# Editing a nanobody against a Mycoplasmatota thioredoxin

The starting design was a 125-residue nanobody modelled against thioredoxin, a small redox protein, from Mycoplasmatota.

Target: MYKKLLKNELNNQHLNGKAIVAFRAVWCPPCQMIEPELKRLTEENEDINVFDFDVDQNIEFAREMGVSSIPSLFYYKNGSLINSTKGYMPAEELKKQLEK

Starting nanobody: QVQLVESGGGSVQAGGSLRLSCVASGDFELVYAMGWFRQAPGKEREGVAALRKHSRKTYYADSVKGRFTVSLDNAKNTVYLQMNSLKPEDTALYYCAATNRIIDDYLDPEEYDYWGQGTQVTVSA

This is the structural model for those sequences.
């Protein structure tokens, strides 16, 4: 599933399996470009979840994750961070990050 | 994978100080939090101090608050535990640990995935 969240809505079960934590903003053009790719990724892969965080509504969480540019994406497998990337990627490349 | 190597343990008299170091290598960019844990003979491993890697927020066990300080030198990928006013009950094997998970209890050893071999701290009366 693709879902926009606030930090207090995220729990440990969300990051089980394959998940992406994305940091974006509405004013950010590459963030606008990646949004349909994030949605397509979850539509085409039922085992992949995407949790999308607006940095302007999640300032402290973005700081906790070390976000210095957007979009920033953090790739989780079974609750553990396995990779991170910055900038636009199409759904196919996003999927590859989750496969190691 | 993250590899952790502790150093700085030793013997000291009560009231003394020691500084433990933990050098991290491997995928340090993936680490969310680091902590120090200890295990005395016949006791379970317990959390001593921890920090979030990016925000630097710190957590301490009540038994060490005001005496121990955890810190991070990001340039050296090294976490320190400054231990002041040491007591005999601080005698233990001290472990450095790290996690790539977003966690809630920073002093719970079950939240941590990577562990060092430990360094012995012995405090004599």
């Amino acid at each position: 599933m693709y879902k926009k969240l606030l930090k207090n809505e995220l729990n440990n079960q969300h990051l089980n399996g394959k998940a992406i934590v994305a940091f974006r903003a509405v004013w950010c053009p590459p963030c606008q470009m990646i949004e349909p790719e994030l949605k397509r990724l979850t539509e085409e892969n039922e085992d992949i979840n995407v949790f999308d965080f607006d940095v302007d509504q999640n300032i402290e969480f973005a700081r906790e994750m070390g976000v210095s540019s957007i979009p920033s994406l953090f790739y989780y497998k079974n609750g553990s961070l396995i990779n991170s990337t910055k900038g636009y990627m199409p759904a196919e490349e996003l999927k590859k990050q989750l496969e190691k | 994978q993250v590899q952790l190597v502790e150093s700085g343990g030793g013997s000291v008299q009560a009231g003394g100080s020691l500084r433990l170091s933990c050098v991290a290598s491997g995928d340090f960019e993936l680490v969310y939090a680091m902590g120090w844990f200890r295990q005395a003979p016949g006791k379970e491993r317990e959390g001593v101090a921890a920090l979030r890697k990016h925000s630097r927020k710190t957590y301490y066990a009540d038994s060490v608050k005001g005496r121990f300080t955890v810190s991070l030198d990001n340039a050296k990928n090294t976490v320190y535990l400054q231990m002041n006013s040491l007591k005999p009950e601080d005698t233990a094997l001290y472990y450095c640990a790290a996690t790539n998970r977003i966690i809630d209890d920073y002093l719970d050893p079950e939240e941590y995935d990577y562990w060092g071999q430990g360094t012995q701290v012995t405090v004599s009366a």

All structures and outcomes here were computed, and none was measured in the lab. Residues are numbered sequentially along each chain, without an antibody numbering scheme.

The nanobody sat across a helix and a neighbouring strand of the target. On the strand side, its Leu30 (CDR1) lay against target Leu81, Ile82 and Asn83, its Asn100 (CDR3) formed a backbone-to-backbone hydrogen bond with Leu81, and its Arg101 rested on Gly79 and Ser80. Binder Ile102 nestled among target Phe61, Met65 and Tyr76. On the helix side, binder Tyr32 touched Met65, while in CDR2, Arg52 formed a salt bridge with Glu64 and His54 covered Glu64, Met65 and Gly66.

Each mutant was made from the best design so far, called the template, and compared with it.

1. L30H reduced predicted binding. Binder Leu30 had covered target Leu81, Ile82 and Asn83. Histidine gained a hydrogen bond to Ser84 but let go of Ile82, and the new polar contact apparently did not make up for the lost hydrophobic one.

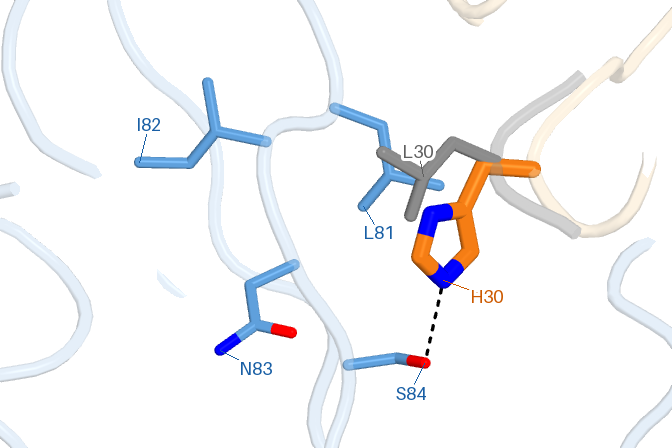
L30H beside target Leu81, Ile82, Asn83 and Ser84, with the old side chain gray, the new one orange and the target's residues blue. The close-ups each come from a single predicted structure, whose polar contacts are dashed; a bond that most other predictions lack is treated as absent in the text.

2. R101P made a far poorer predicted binder. Binder Arg101 had leaned on target Gly79 and Ser80, but the mutant could not be placed reliably. Proline restricts the backbone and lacks an amide hydrogen, which may have disturbed the strand pairing next door at position 100.

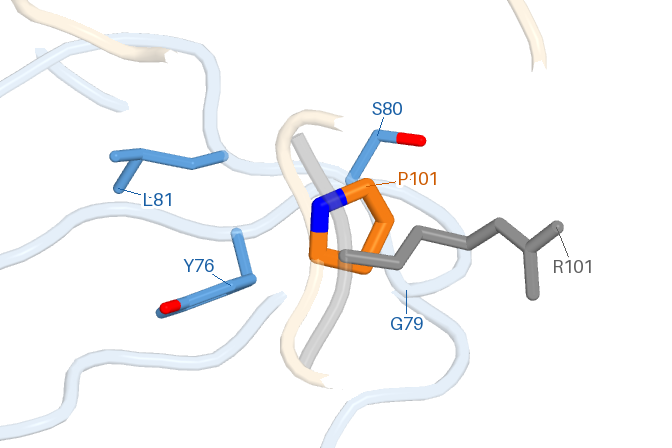
R101P laid onto the template's pose, near target Tyr76, Gly79, Ser80 and Leu81.

3. L30G and S55N together sharply reduced predicted binding, leaving no dependable pose. Glycine removed the binder side chain that covered target Leu81 to Asn83, whereas Ser55 had only grazed Arg63 and Glu64. The lost leucine seems the likelier cause, but the edits were not separated.

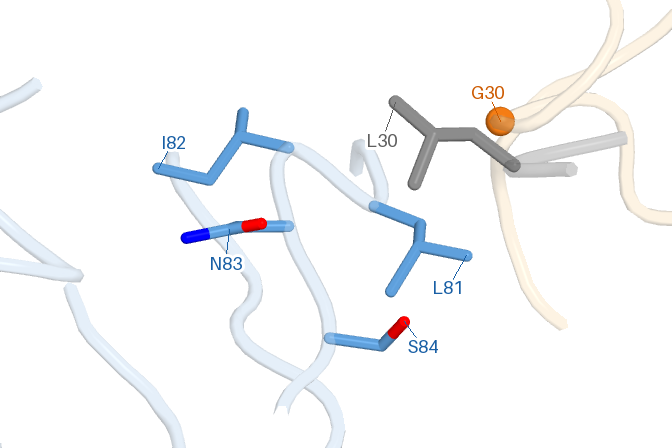
L30G beside target Leu81, Ile82, Asn83 and Ser84.

4. I102R was predicted to destabilize the complex greatly. Binder Ile102 had fitted among target Phe61, Met65 and Tyr76, and with arginine the model settled on no clear arrangement. A long, charged side chain is probably costly to bury in such hydrophobic surroundings.

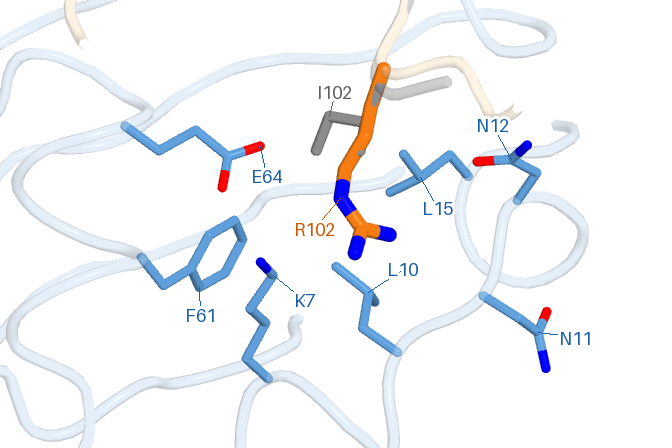
I102R with nearby target residues including Lys7, Leu15, Phe61 and Glu64.

5. With N100G, predicted binding was much reduced. Binder Asn100 had hydrogen-bonded to the backbone of target Leu81, while glycine only brushed Leu81 and Tyr76. Binder Arg101 also left Gly79 and Ser80, though Asp113 gained a hydrogen bond to Ser80. Glycine can form backbone bonds, so its flexibility may be what loosened the pairing.

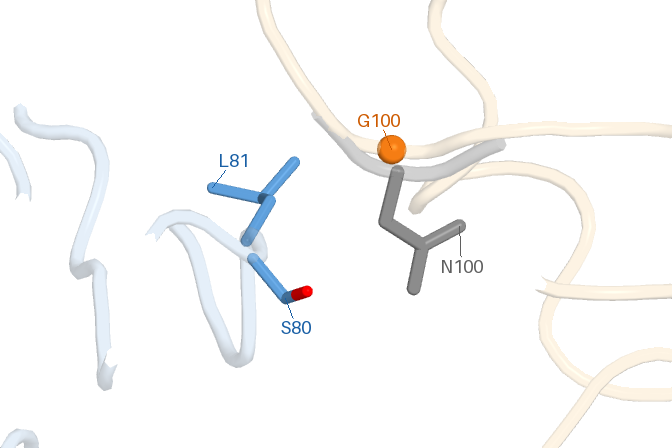
N100G beside target Ser80 and Leu81.

6. L30M gave a poorer predicted binder. Methionine reached the same target residues as leucine, Leu81, Ile82 and Asn83, so the contacts do not explain the drop. Its more flexible chain may cost more to hold in place.

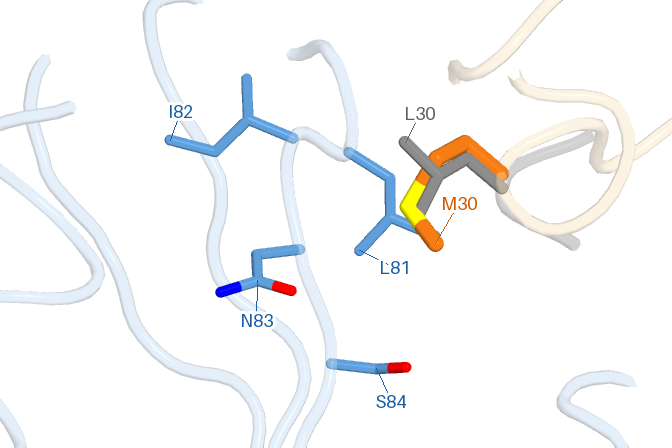
L30M against target Leu81, Ile82, Asn83 and Ser84.

7. Predicted binding was also reduced by L30F. The aromatic ring kept leucine's contacts with target Leu81, Ile82 and Asn83, again leaving no obvious cause. Being hydrophobic was apparently not enough here, and shape may have mattered too.

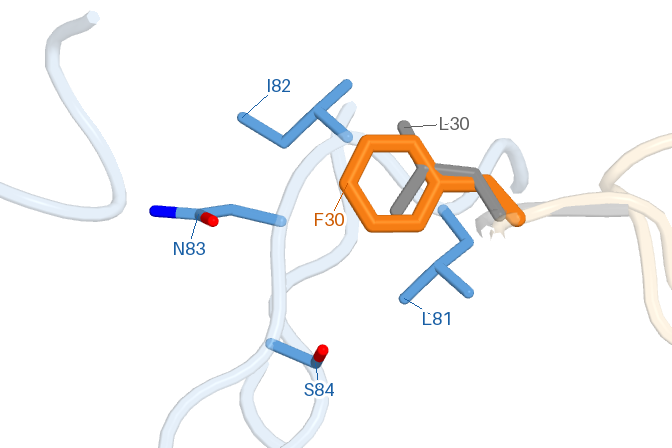
L30F against target Leu81, Ile82, Asn83 and Ser84.

8. L30D was predicted to destabilize the complex severely, and no trustworthy pose emerged. Aspartate is close to leucine in size, but it would put a negative charge against target Leu81 and Ile82, which probably cannot repay the cost of stripping away its water.

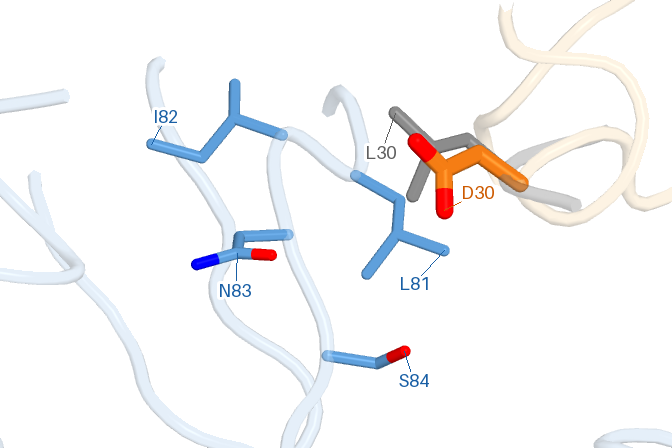
L30D laid onto the template's pose, near target Leu81, Ile82, Asn83 and Ser84.

9. S55G improved predicted binding and became the template. Binder Ser55 had skimmed target Arg63 and Glu64, and glycine made no lasting contact. Binder Arg52 switched its salt bridge from Glu64 to Glu60, and Tyr32 now hydrogen-bonded to Glu64, while His54 lost Glu64 and Arg101 eased off Ser80. Glycine may have let CDR2 settle differently, though the contacts give no clear reason for the gain.

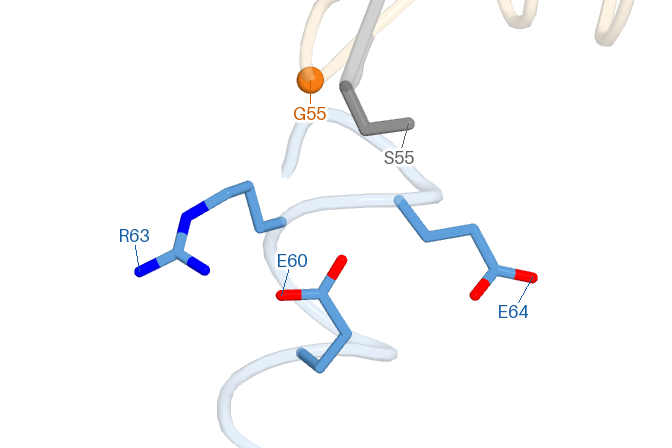
S55G near target Glu60, Arg63 and Glu64.

10. L30E combined with R52Q yielded a much poorer predicted binder that could not be positioned with any certainty. One edit put a charge beside target Leu81 and Ile82, and the other removed the charge that paired with Glu60. This mutant alone could not apportion the blame, although the first edit resembled L30D.

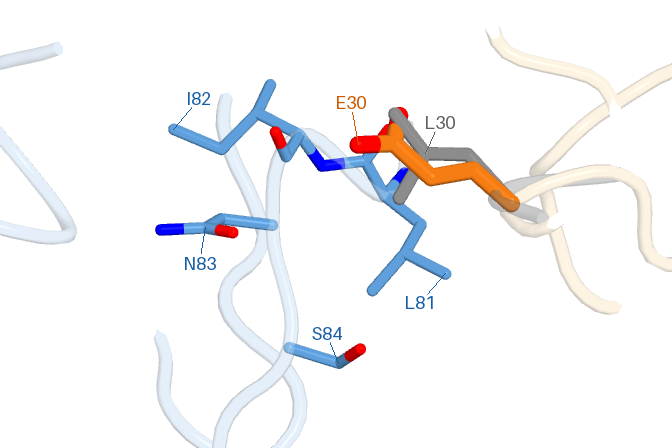
L30E laid onto the template's pose, near target Leu81, Ile82, Asn83 and Ser84.

11. R52S left predicted binding essentially unchanged, so the template stayed. Binder Arg52 had paired with target Glu60 and lain against Glu64, while serine held neither. Binder Lys57 took over the salt bridge to Glu60, which may explain why the arginine was dispensable.

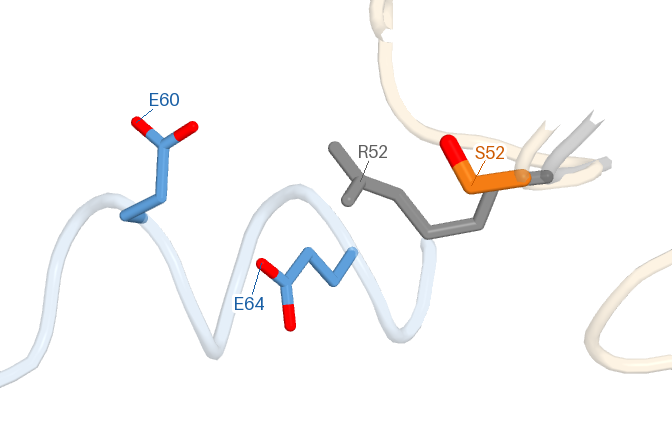
R52S near target Glu60 and Glu64.

12. Y32F with I102F greatly reduced predicted binding. Without its hydroxyl, binder residue 32 lost the hydrogen bond to target Glu64 but stayed on Met65. Binder Phe102 kept Phe61 but traded Met65 and Tyr76 for Lys7, suggesting that the ring did not fit where isoleucine had. Binder Arg52 also swung from Glu60 back to Glu64. Either edit could have been responsible.

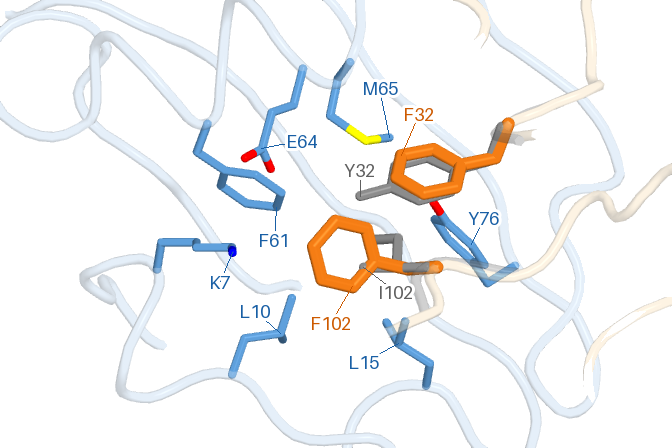
I102F and Y32F among target residues including Lys7, Phe61, Glu64, Met65 and Tyr76.

13. The pair R101N and I102L was predicted to destabilize the complex substantially. Binder Asn101 made a hydrogen bond to target Ser80, which arginine had only brushed, and Leu102 kept Phe61 and Met65 but lost Tyr76. Binder Asn100 also lost its backbone pairing with Leu81. That may have been the main cost, though it cannot be pinned on either edit.

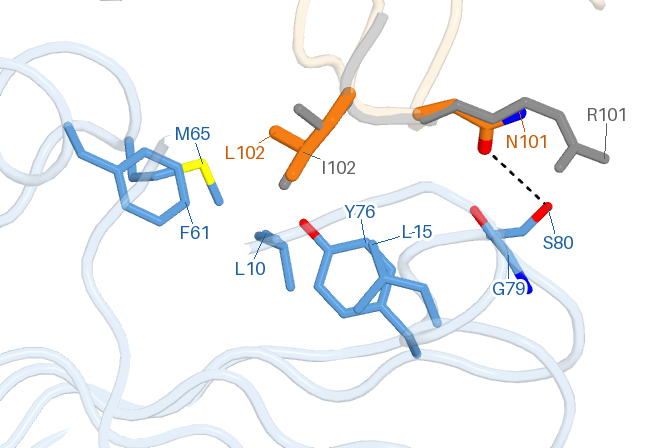
I102L and R101N near target residues including Phe61, Met65, Tyr76, Gly79 and Ser80.

14. R52Q on its own made a better predicted binder and was carried forward alongside S55G. Glutamine gave up the salt bridge to target Glu60 but stayed against Glu64 and hydrogen-bonded to it. The gain came even though binder Arg56 now sat near the like-charged target Arg63. A neutral donor seemed to suit this spot, and the result pointed to L30E as the problem in mutant 10.

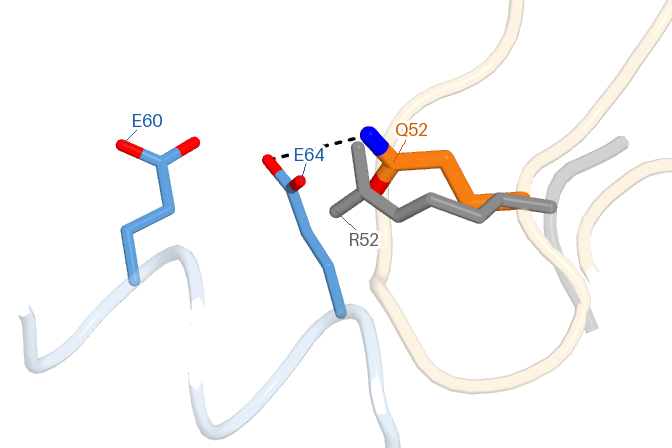
R52Q beside target Glu60 and Glu64.

15. Predicted binding was heavily reduced when N100S and R101L were combined, and the pose became uncertain. Both edits fell in the stretch of CDR3 that ran along target Gly79 to Leu81. They may have unsettled the backbone pairing with Leu81, but their separate effects are unknown.

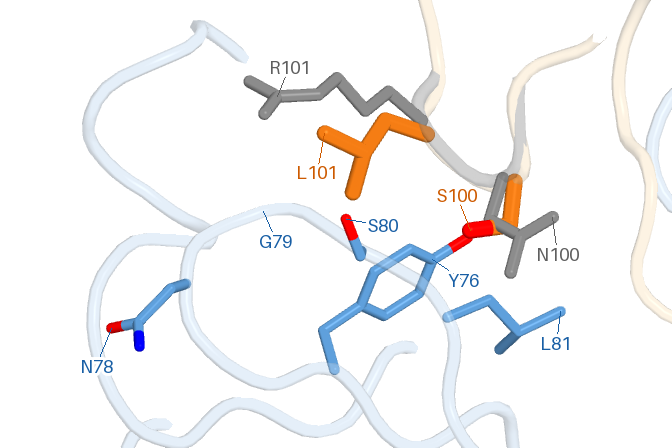
N100S and R101L laid onto the template's pose, near target Tyr76 and Asn78 to Leu81.

16. L30I produced a poorer predicted binder. Isoleucine kept only target Leu81, losing Ile82 and Asn83, although binder Arg101 regained its contact with Ser80. Isoleucine branches closer to the backbone than leucine does, which probably limited its reach along the strand.

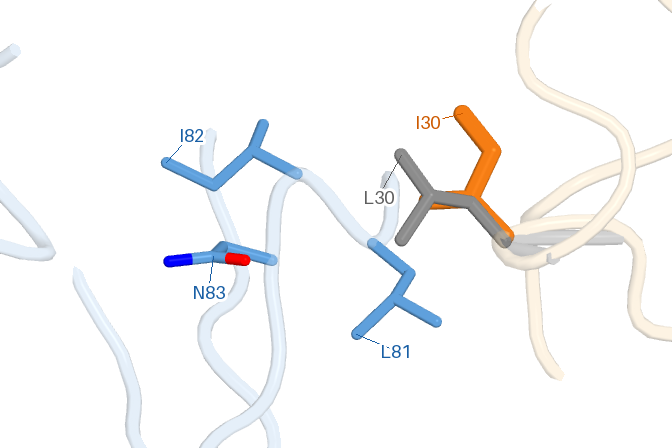
L30I beside target Leu81, Ile82 and Asn83.

17. Y32H and N100T were together predicted to stabilize the complex, and both entered the template. Binder His32 kept the hydrogen bond to target Glu64 but left Met65. Binder Thr100 preserved the backbone pairing with Leu81 without asparagine's other contacts there, perhaps because threonine favors an extended backbone. Elsewhere, binder Ile102 reached Leu15 and Tyr106 hydrogen-bonded to Glu64, while Leu30 lost Asn83 and Gln52 lost its hydrogen bond. Neither edit can be credited alone.

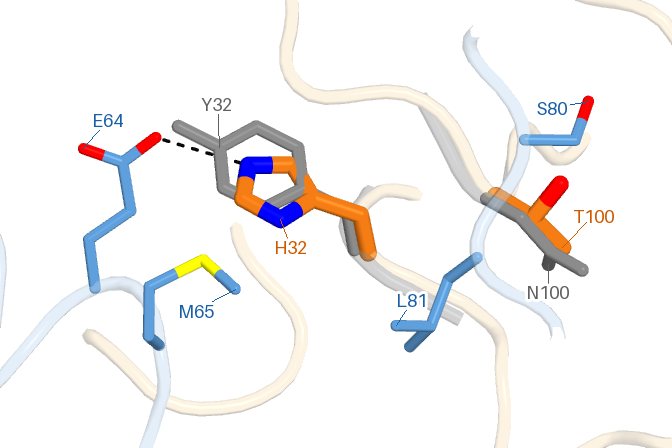
N100T and Y32H with target Glu64, Met65, Ser80 and Leu81.

18. G55S, which restored the original serine, left predicted binding about the same, and glycine was retained. Serine rested against target Arg63, where glycine had only skirted Arg63 and Glu64. Glycine's earlier advantage therefore seemed to depend on the surrounding residues, several of which had since changed.

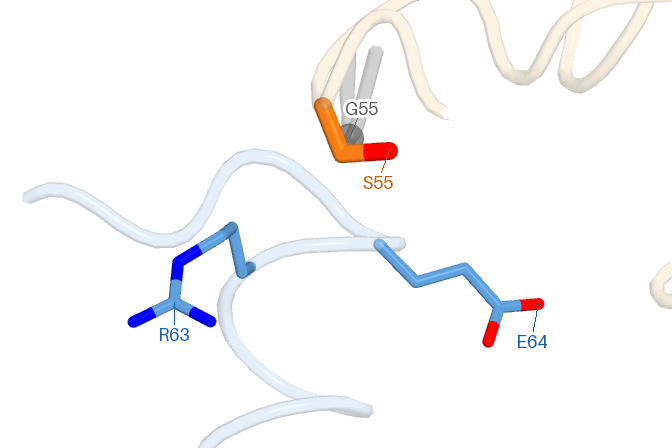
G55S beside target Arg63 and Glu64.

19. Q52K reduced predicted binding by a wide margin. Lysine stayed against target Glu64 and added a salt bridge, and binder His54 also came into contact with that glutamate. However, binder His32 and Tyr106 both lost their hydrogen bonds to it. Lysine seems to have competed with its neighbours for Glu64, costing more than the salt bridge returned.

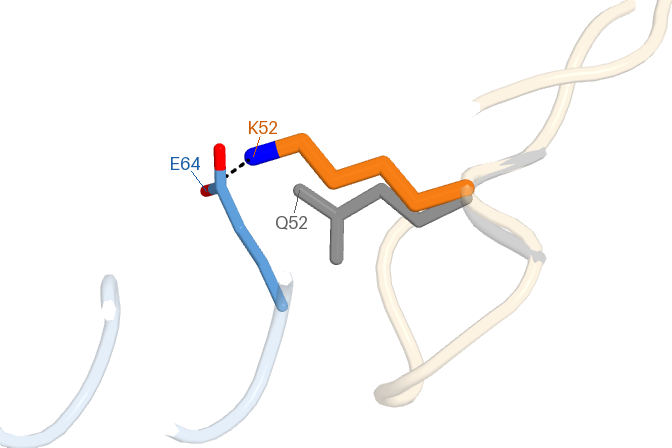
Q52K beside target Glu64.

The best design overall was mutant 17, carrying Y32H, R52Q, S55G and N100T. It was a far better predicted binder than the starting design, and its interface was modelled with confidence.

Final nanobody: QVQLVESGGGSVQAGGSLRLSCVASGDFELVHAMGWFRQAPGKEREGVAALQKHGRKTYYADSVKGRFTVSLDNAKNTVYLQMNSLKPEDTALYYCAATTRIIDDYLDPEEYDYWGQGTQVTVSA

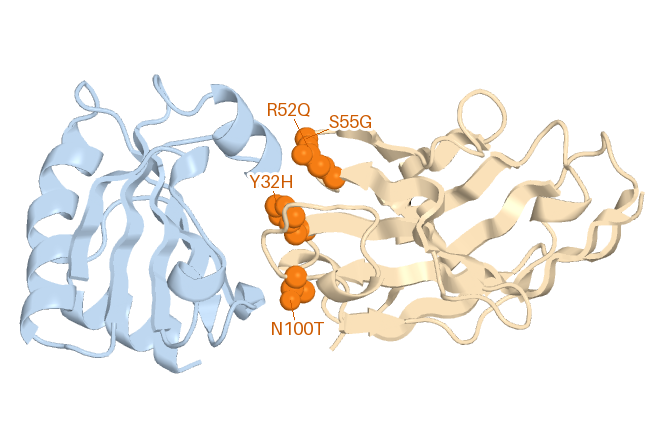
The whole final complex, with the target pale blue, the binder pale orange and the side chains that differ from the start as orange spheres.

On this target, the predictions favor a binder that combines hydrophobic contact with backbone pairing along the strand. Leucine was preferred at binder position 30, over target Leu81 and Ile82. Other hydrophobic residues and histidine did worse, and mutants with an acid or glycine there did far worse. Isoleucine was favored at position 102, among target Leu15, Phe61, Met65 and Tyr76. Arginine was strongly disfavored there, while leucine and phenylalanine appeared only in poorly performing double mutants.

Position 100 should keep its backbone paired with target Leu81, as asparagine and threonine could. The predictions argue against glycine there and against proline at 101, where no mutant replacing arginine improved on the template.

Along the helix, the predictions favor neutral polar side chains around target Glu64, with binder His32 and Tyr106 hydrogen-bonding to it and Gln52 alongside. In the final model, binder His54 covered Met65 and Gly66, Lys57 supplied a salt bridge to Glu60, and position 55 tolerated glycine or serine. Lysine at 52 is best avoided, since its salt bridge came at the expense of the hydrogen bonds already holding Glu64.